# An antibody Fv against a Eubacteriales helix-turn-helix regulator

The target was a helix-turn-helix transcriptional regulator from Eubacteriales, possibly a single domain of it.

Target sequence: MDKMKVTAFVLQRISELRLQKGVSEKQMSREIGRSASYLSAMINNKSLPSLATLIEICDYLEVTLEEFFSADYENPVRVNRLVAQARRLTDEELDMLTHLAEHMNRLKEE

Starting Fv: VH: EVQLLESGGGLVQPGGSLRLTCATSGFTISKYAMSWVRQAPGKGLEWVSSYSRLKGRTYYADSVKGRFTISRDNSKSTLSLHMNSLRAEDSALYFCAKENWNTSPFENGVSWGQGTLVTVSS VL: DIQMTQSPSTLSASVGDRVTITCRASQSIEKILAWYQQKPGKAPKLLIYTASNLASGVPSRFSGSGSGTEFTLTISSLQPDDFATYYCQHRNNHKLTFGQGTKVEIK

Structure prediction before any mutation:
Amino acid sequence: MDKMKVTAFVLQRISELRLQKGVSEKQMSREIGRSASYLSAMINNKSLPSLATLIEICDYLEVTLEEFFSADYENPVRVNRLVAQARRLTDEELDMLTHLAEHMNRLKEE
Amino acid sequence: EVQLLESGGGLVQPGGSLRLTCATSGFTISKYAMSWVRQAPGKGLEWVSSYSRLKGRTYYADSVKGRFTISRDNSKSTLSLHMNSLRAEDSALYFCAKENWNTSPFENGVSWGQGTLVTVSS
Amino acid sequence: DIQMTQSPSTLSASVGDRVTITCRASQSIEKILAWYQQKPGKAPKLLIYTASNLASGVPSRFSGSGSGTEFTLTISSLQPDDFATYYCQHRNNHKLTFGQGTKVEIK
Repeated sequence: MDKMKVTAFVLQRISELRLQKGVSEKQMSREIGRSASYLSAMINNKSLPSLATLIEICDYLEVTLEEFFSADYENPVRVNRLVAQARRLTDEELDMLTHLAEHMNRLKEE
Repeated sequence: EVQLLESGGGLVQPGGSLRLTCATSGFTISKYAMSWVRQAPGKGLEWVSSYSRLKGRTYYADSVKGRFTISRDNSKSTLSLHMNSLRAEDSALYFCAKENWNTSPFENGVSWGQGTLVTVSS
Repeated sequence: DIQMTQSPSTLSASVGDRVTITCRASQSIEKILAWYQQKPGKAPKLLIYTASNLASGVPSRFSGSGSGTEFTLTISSLQPDDFATYYCQHRNNHKLTFGQGTKVEIK
């Protein structure tokens, strides 16, 4: 089951975004309205936050839930840029782009 | 490509007012934290103000709090700094800065404009 | 409030020299430190982010290290293009804090 993998991802992602924001675990815990030990306890106990709590955390970290979970991919920002451009393309242009991507992936397998 | 172009600098007397504008292109302005950073002649870099991404919270250095107001216009893709009660120590080159972290973890850091010069003198 | 102190304030060096610039934080900032290069009349340019990661397009002679309160920027073999002022920078929440700068001059 993937619960342990999801918990590890969520806690790692929170820590990465906290670090990028430049705040300590104690400072973040207080600023999201919790005890100063809240984040350290959650991390040490490997506890998955509730969805409501995760939404509060994402609001504090100034990321959407989509952005929070998109870090699973090797290049999530660049992939999202490609998707944004692709939404403006015709079906024929999308087919060409898809064929190019498939070709590049086949080259990697060799 | 990301472009940041500051304007609105000039010569002003102490106690006067100026409005700086940063025209942006190549990104959605509301998805990134934006900042003003200034540099007095021959001096280092000093943070002035920030406008957070998404919800648009505003933050100010103590030296400018109550005198400066940062704002963002999403439809025009502009960041503004309204400066009142200007003092000699506010004389500096003012940079508009785009913070990259929260939406682009692989492109961390700050993207800078070229700056607009503000001179406050009698 | 976190203060960032760079040393030295000015450094004289020759092409080919190994140059080391130090930045010290008044309290631990973990690895949340960036380095910038600024040439006269130009905007700063990002060199290093998160203490040790080289920004895109920056030559490999630049490197960063450190964590906690002590950080270094190293130029392994100084080139003519590297004479500039260097700044360390920390982000605390929404506030950007810069070191006072280190000017690297030709000897």

The starting site comprised the end of a helix and its adjoining loop (R18–V23), an acidic patch (D59, E62, E67), and N75, V77 and R81. Heavy- and light-chain residues are prefixed H: and L:, target residues have no prefix, and numbering is sequential along each chain. All structures and binding outcomes were computed, and none was measured experimentally.

## The helix end and acidic patch

In H:T103L/L:I32H, the original CDR-H3 threonine grazed E67 and the CDR-L1 isoleucine lay against L19 and G22. The variant was predicted to bind far more strongly than the starting design and became the running best. The Fv repositioned: H:L103 met E67 and Y73, with a backbone hydrogen bond to R13, while L:H32 hydrogen-bonded to the Q20 backbone. Either the added nonpolar surface or the polar ring could have helped.

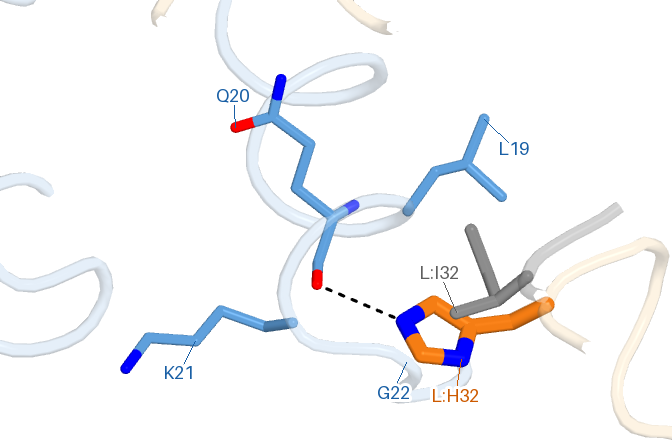
L:I32H (old side chain gray, new orange) with target residues L19–G22 (blue). These views use one predicted model apiece and draw its polar contacts as dashes; the description keeps to bonds found in a majority of the models.

H:S52R/H:R57F/H:N108Y/L:N92L replaced, respectively, a hydrogen-bond partner of E62, a salt bridge to D59, a marginal Q20 contact, and hydrogen bonds to Q27 and the G22 backbone. Following these mutations, predicted binding was much weaker. No reliable complex emerged, perhaps because several polar anchors were replaced together.

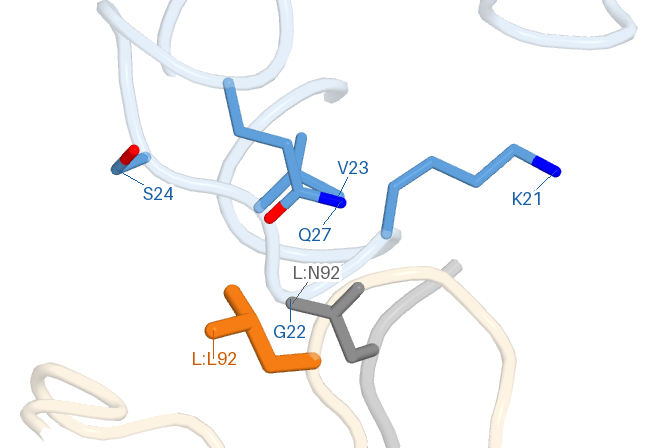
L:N92L, overlaid on the earlier pose, with K21–S24 and Q27.

H:R53Y/L:E30K altered the salt bridges to E67 and R18; the arginine also bonded to the E62 backbone. The variant was expected to bind far less avidly than the running best. Its placement was uncertain. Tyrosine lacks the charge to pair with E67, and lysine would probably repel R18.

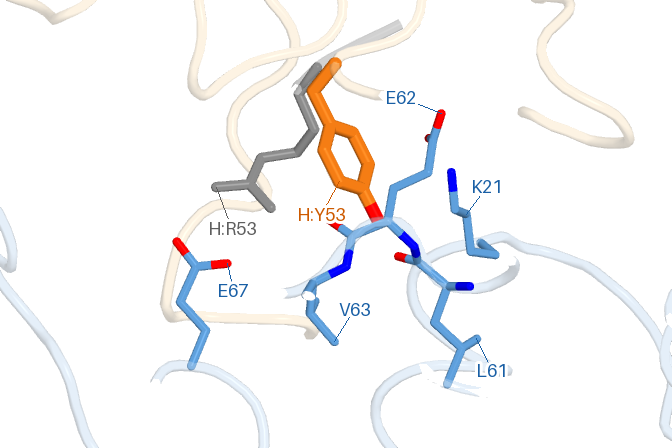
H:R53Y, overlaid on the earlier pose, with K21, L61–V63 and E67.

H:S104Q/L:N92Q lengthened residues hydrogen-bonded to Q20 and to G22 and Q27, respectively. In the model, it seemed to bind less strongly than the running best. H:Q104 reached the A71 backbone instead, L:Q92 lost its bonds, and the L:E30–R18 bridge disappeared. The shorter side chains apparently fitted better.

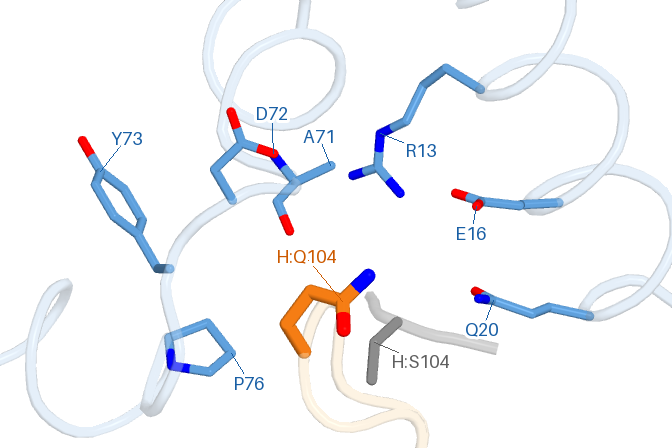
H:S104Q with surrounding residues including E16, Q20 and A71.

H:S52I/H:N102L placed aliphatic groups where serine had bonded to E62 and asparagine had brushed Q20. Following this change, computed binding fell sharply. The model found no dependable arrangement; isoleucine's inability to replace the serine hydroxyl may have contributed.

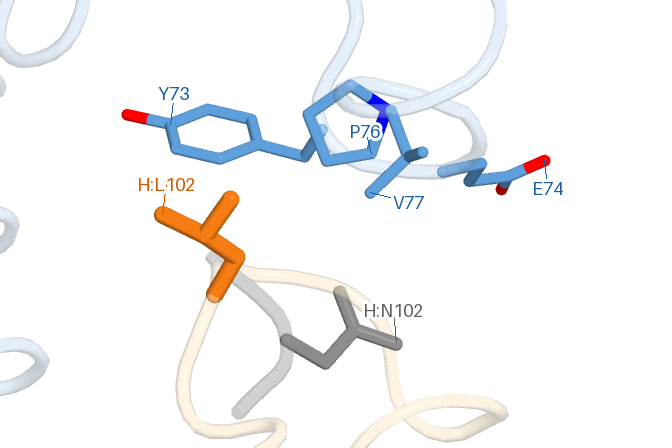
H:N102L with Y73, E74, P76 and V77.

## CDR-L3 and CDR-H2 around K21 and E62

L:N92L/L:N93Y replaced adjacent asparagines, the first bonded to G22 and Q27, the second to Y60 and, backbone to backbone, K21. The variant was predicted to bind much less avidly than the running best. It could not be placed reliably, suggesting that this loop needed small polar partners.

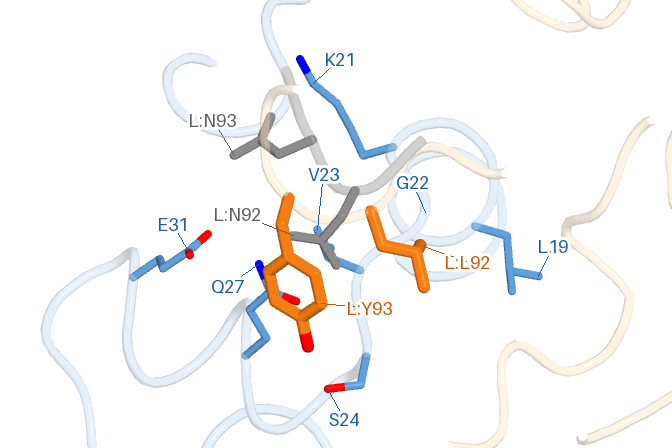
L:N93Y/L:N92L, overlaid on the earlier pose, with residues including K21, G22 and Q27.

H:Y59I/L:R91L changed a tyrosine without persistent contacts and an arginine that bonded to the Q20 backbone and lay against K21. The variant appeared, by prediction, to bind more strongly and became the running best. H:I59 remained unengaged, L:L91 only skimmed K21 and G22, and L:H94 gained contact with E62. Removing a positive charge beside K21 plausibly outweighed the lost bond.

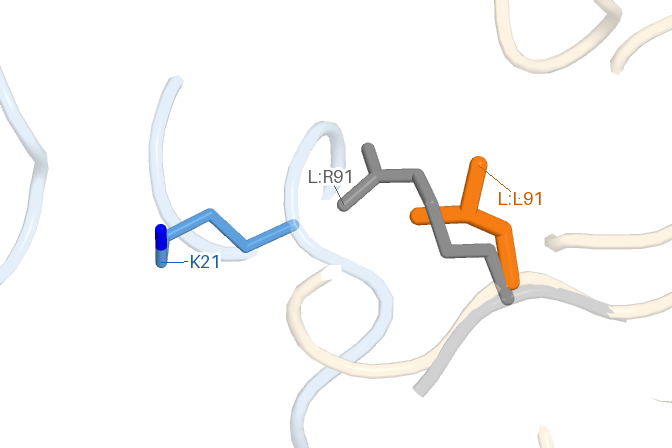
L:R91L, with the old binder overlaid on the new pose, beside K21.

H:R53Y/L:N93K replaced the arginine engaging E62 and E67 and the asparagine now bonded to K21 and E31. Following these mutations, modelled binding was far weaker. No credible pose resulted. The E67 bridge was again forfeited, and the lysine may have been repelled by K21.

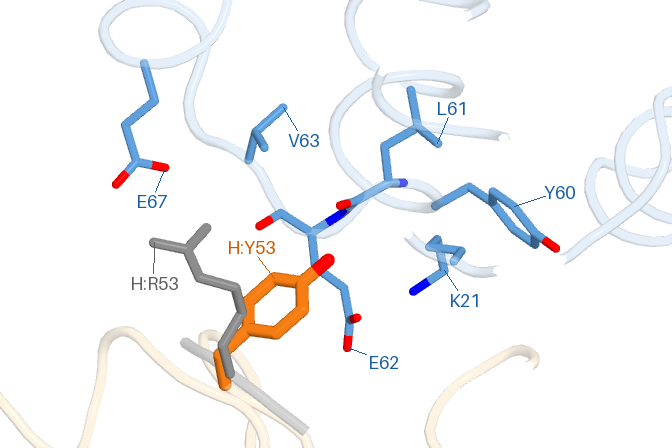
H:R53Y, overlaid on the earlier pose, with residues including E62 and E67.

## CDR-H3 and neighboring loops between Q20 and E67

In H:W101N/H:N102S/H:L103W/H:F106R, the original tryptophan rested against L17 and Q20 and the leucine against E67; the other two grazed Q20. The variant was expected to bind less avidly than the running best. H:S102 gained a backbone bond to Q20 and H:W103 stayed against E67, but H:N101 missed L17, H:R106 was unengaged, and the H:R57–D59 bridge broke. Reduced nonpolar contact may have contributed.

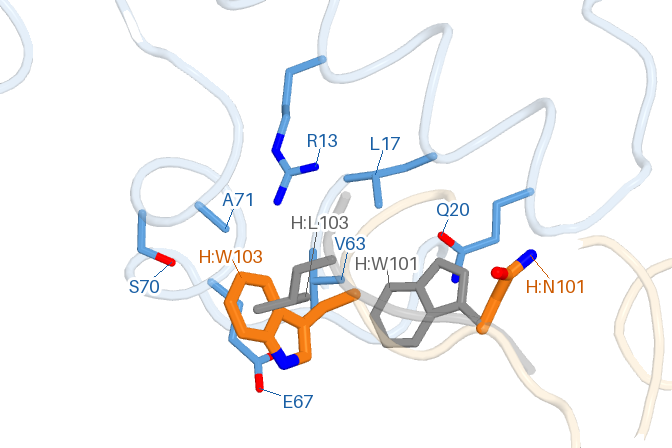
H:L103W/H:W101N with residues including L17, Q20 and E67.

H:L54P/H:L103I replaced leucines touching V63 and E67. This variant seemed to bind less strongly than the running best in the prediction. H:I103 retained E67, whereas H:P54 met E62 and H:R57 released D59. Proline may have distorted CDR-H2.

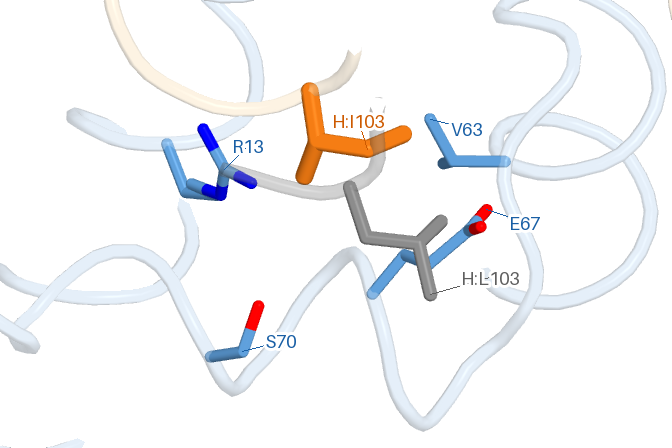
H:L103I with R13, V63, E67 and S70.

H:S52F/H:R53Q/H:L103F/H:F106L altered two E62 partners, a leucine against E67, and a phenylalanine skimming L19 and Q20. Following these mutations, predicted binding dropped steeply. H:F52 touched E62 without hydrogen bonding, H:Q53 lacked the E67 bridge, and H:R57 lost D59. Contact between H:F103 and V63 apparently could not compensate for the polar losses.

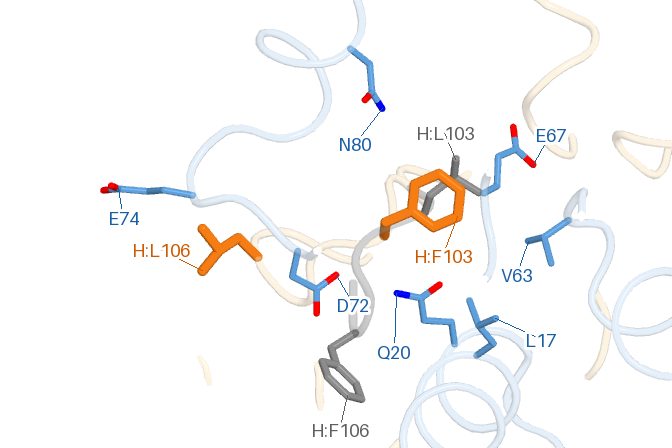
H:L103F/H:F106L, with the old binder overlaid on the new pose, among residues including Q20, V63 and E67.

H:G56S/H:L103T/L:L91R/L:N93D changed a noncontacting glycine, reverted the leucines near E67 and K21, and replaced the asparagine bonded to K21 and E31. The variant was computed to bind far less avidly than the running best. H:T103 made only slight contact, L:R91 regained Q20, and CDR-H2 lost bonds to D59 and E62. L:D93 formed a salt bridge with K21 but sat near E31 and E62, probably incurring repulsion.

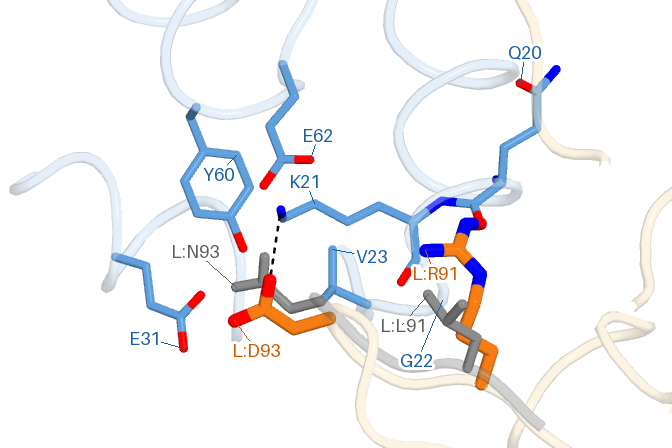
L:N93D/L:L91R with residues including K21, E31 and E62.

H:L103T/L:E30D/L:N93V/L:K95Q affected the E67 contact, the R18 bridge, the K21 and E31 bonds, and a lysine without stable contacts. The model suggested much weaker binding than for the running best. No trustworthy complex was obtained. Aspartate may have fallen short of R18, and valine offered no side-chain hydrogen bonds.

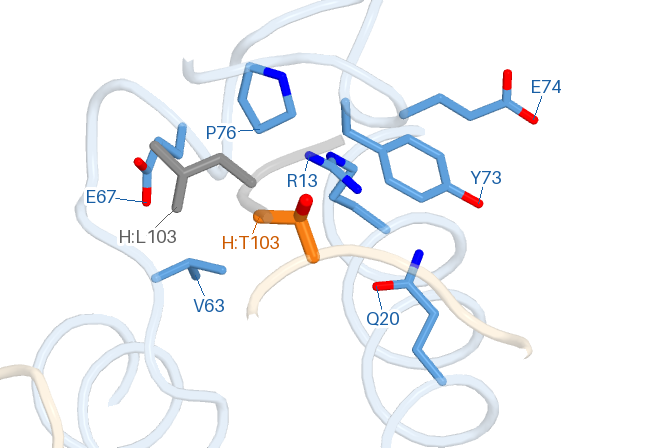
H:L103T with residues including R13, E67 and Y73.

H:K55R/H:N102G/L:S56V/L:L91S replaced a lysine paired with D59, an asparagine grazing Q20, a noncontacting serine, and the leucine skimming K21 and G22. Following these mutations, predicted binding was stronger, and the variant became the running best. H:R55 kept the bridge, while the light-chain substitutions added no contacts. The H:G102 and H:N100 backbones bonded to Q20, H:L103 reached L17, and H:S104 bonded to E16. Glycine may have let CDR-H3 settle against the helix, although its effect was not isolated.

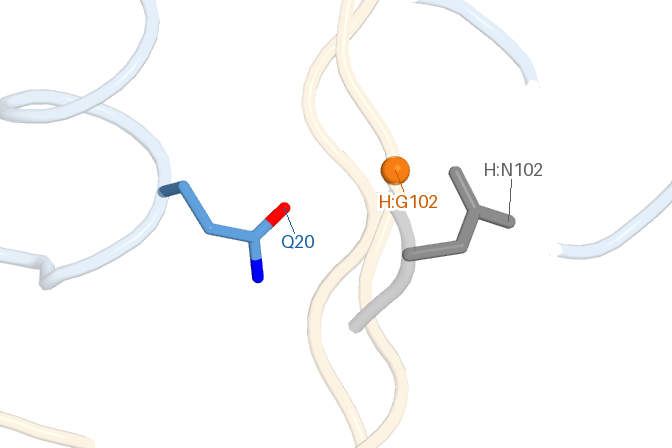
H:N102G, with the old binder overlaid on the new pose, beside Q20.

## The E16–Q20 helix face and its flanks

H:G102D/H:L103V/H:E107T/L:H32L replaced three residues hydrogen-bonded to Q20 and the leucine now against E16, L17 and Y73. The variant was expected to bind far less avidly than the running best. H:T107 kept its backbone bond, but L:L32 touched Q20 without bonding, H:D102 met V77, and H:V103 met E67 and P76. The CDR-H3 tip had apparently left the helix.

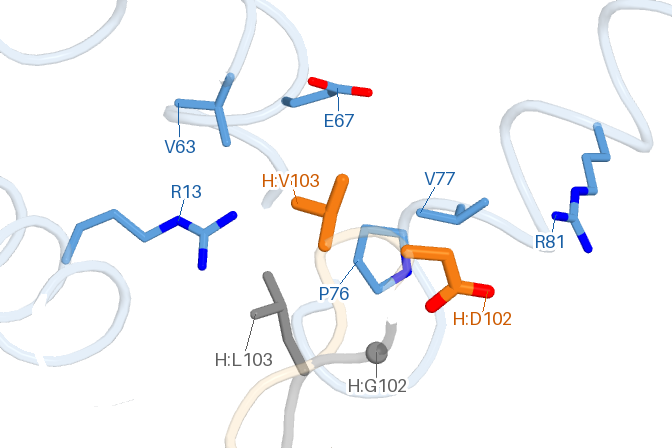
H:L103V/H:G102D, with the old binder overlaid on the new pose, among residues including E67, P76 and V77.

H:R53K/H:W101Y conservatively replaced the arginine engaging E62 and E67 and the tryptophan against L17, Q20 and Y73. It seemed from the model to bind much less strongly than the running best. The Fv moved, H:K53 did not bridge to E67, and H:Y101 retained only Q20. Charge or aromaticity alone was probably insufficient without the original reach and shape.

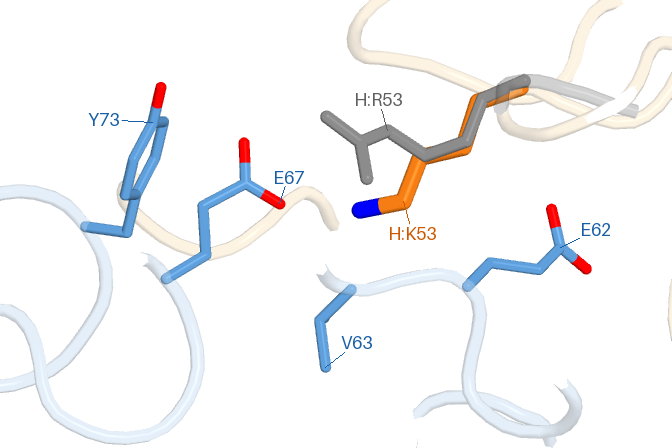
H:R53K with E62, V63, E67 and Y73.

H:Y32L/H:R57S/H:W101F/L:N93F changed a noncontacting CDR-H1 tyrosine, a D59 bridge, the same tryptophan, and the asparagine bonded to K21. Following these mutations, computed binding was far weaker. In an altered pose, H:S57 lost D59, H:F101 reached only Q20, and H:L103 left E16 and L17. L:F93 kept the K21 backbone bond and spread over V23, Y60 and E62, apparently without offsetting those losses.

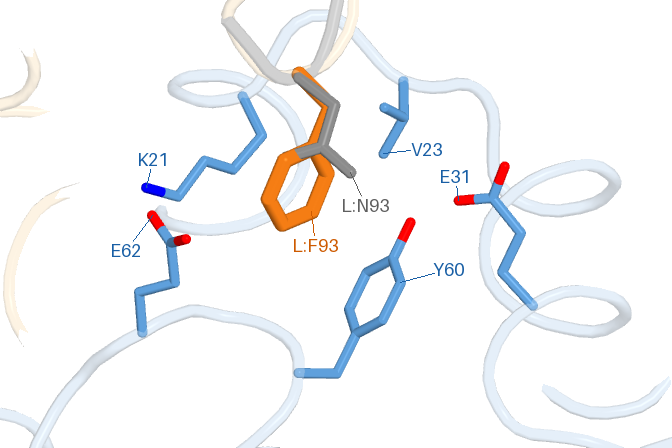
L:N93F with K21, V23, E31, Y60 and E62.

H:L54R/H:W101L/H:G102N/H:L103T replaced the leucine against V63 and the CDR-H3 tip engaging E16, L17, Q20 and Y73. The variant was predicted to bind much less avidly than the running best. The binding mode changed: H:R54 met E62, H:L101 and H:N102 merely brushed Q20, and H:T103 moved to V77. The tip had probably lost its fit to the helix.

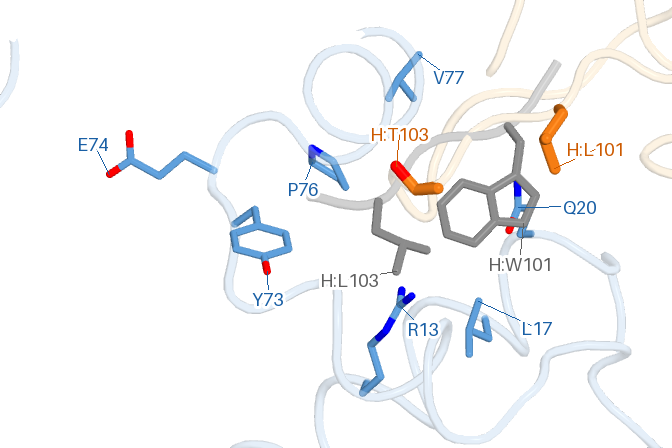
H:L103T/H:W101L with residues including L17, Q20, Y73 and V77.

## The complete interface

The best design carried H:K55R/H:Y59I/H:N102G/H:T103L/L:I32H/L:S56V/L:R91S. It had a confidently modelled interface and was predicted to bind far more strongly than the starting Fv.

Final Fv: VH: EVQLLESGGGLVQPGGSLRLTCATSGFTISKYAMSWVRQAPGKGLEWVSSYSRLRGRTIYADSVKGRFTISRDNSKSTLSLHMNSLRAEDSALYFCAKENWGLSPFENGVSWGQGTLVTVSS VL: DIQMTQSPSTLSASVGDRVTITCRASQSIEKHLAWYQQKPGKAPKLLIYTASNLAVGVPSRFSGSGSGTEFTLTISSLQPDDFATYYCQHSNNHKLTFGQGTKVEIK

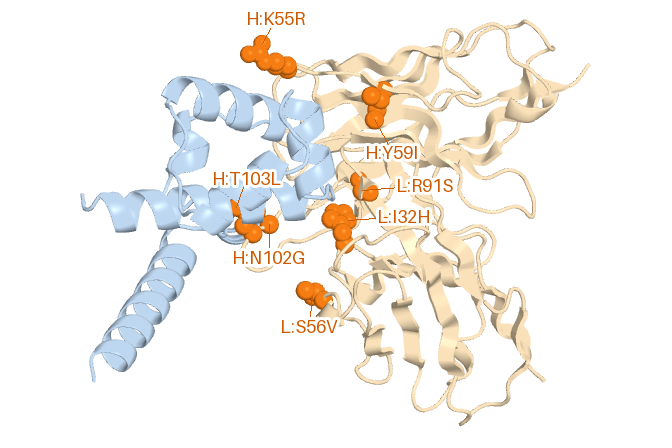
The final complex, with the target pale blue, the binder pale orange, and side chains differing from the start as orange spheres.

Because mutations were always combined, individual preferences remained inferences. Along the helix, the predictions favored a large aromatic at H:W101 and a leucine at H:103 covering L17 and Y73, with glycine between them. Q20 was held by the CDR-H3 backbone and, through its own backbone, by L:H32.

The acidic patch favored a small hydroxyl at H:S52 for E62, arginine at H:53 for E67, and basic residues at H:55 and H:57 for D59. On the light chain, the predictions favored L:E30 opposite R18, a neutral residue at L:91 beside K21, and asparagines at L:92 and L:93 bonding along K21–Q27. They argued against enlarging H:S52, replacing H:R53 even with lysine, shrinking H:W101 or H:L103, placing positive charge beside R18 or K21, and exchanging the CDR-L3 asparagines for hydrophobic, longer or charged side chains.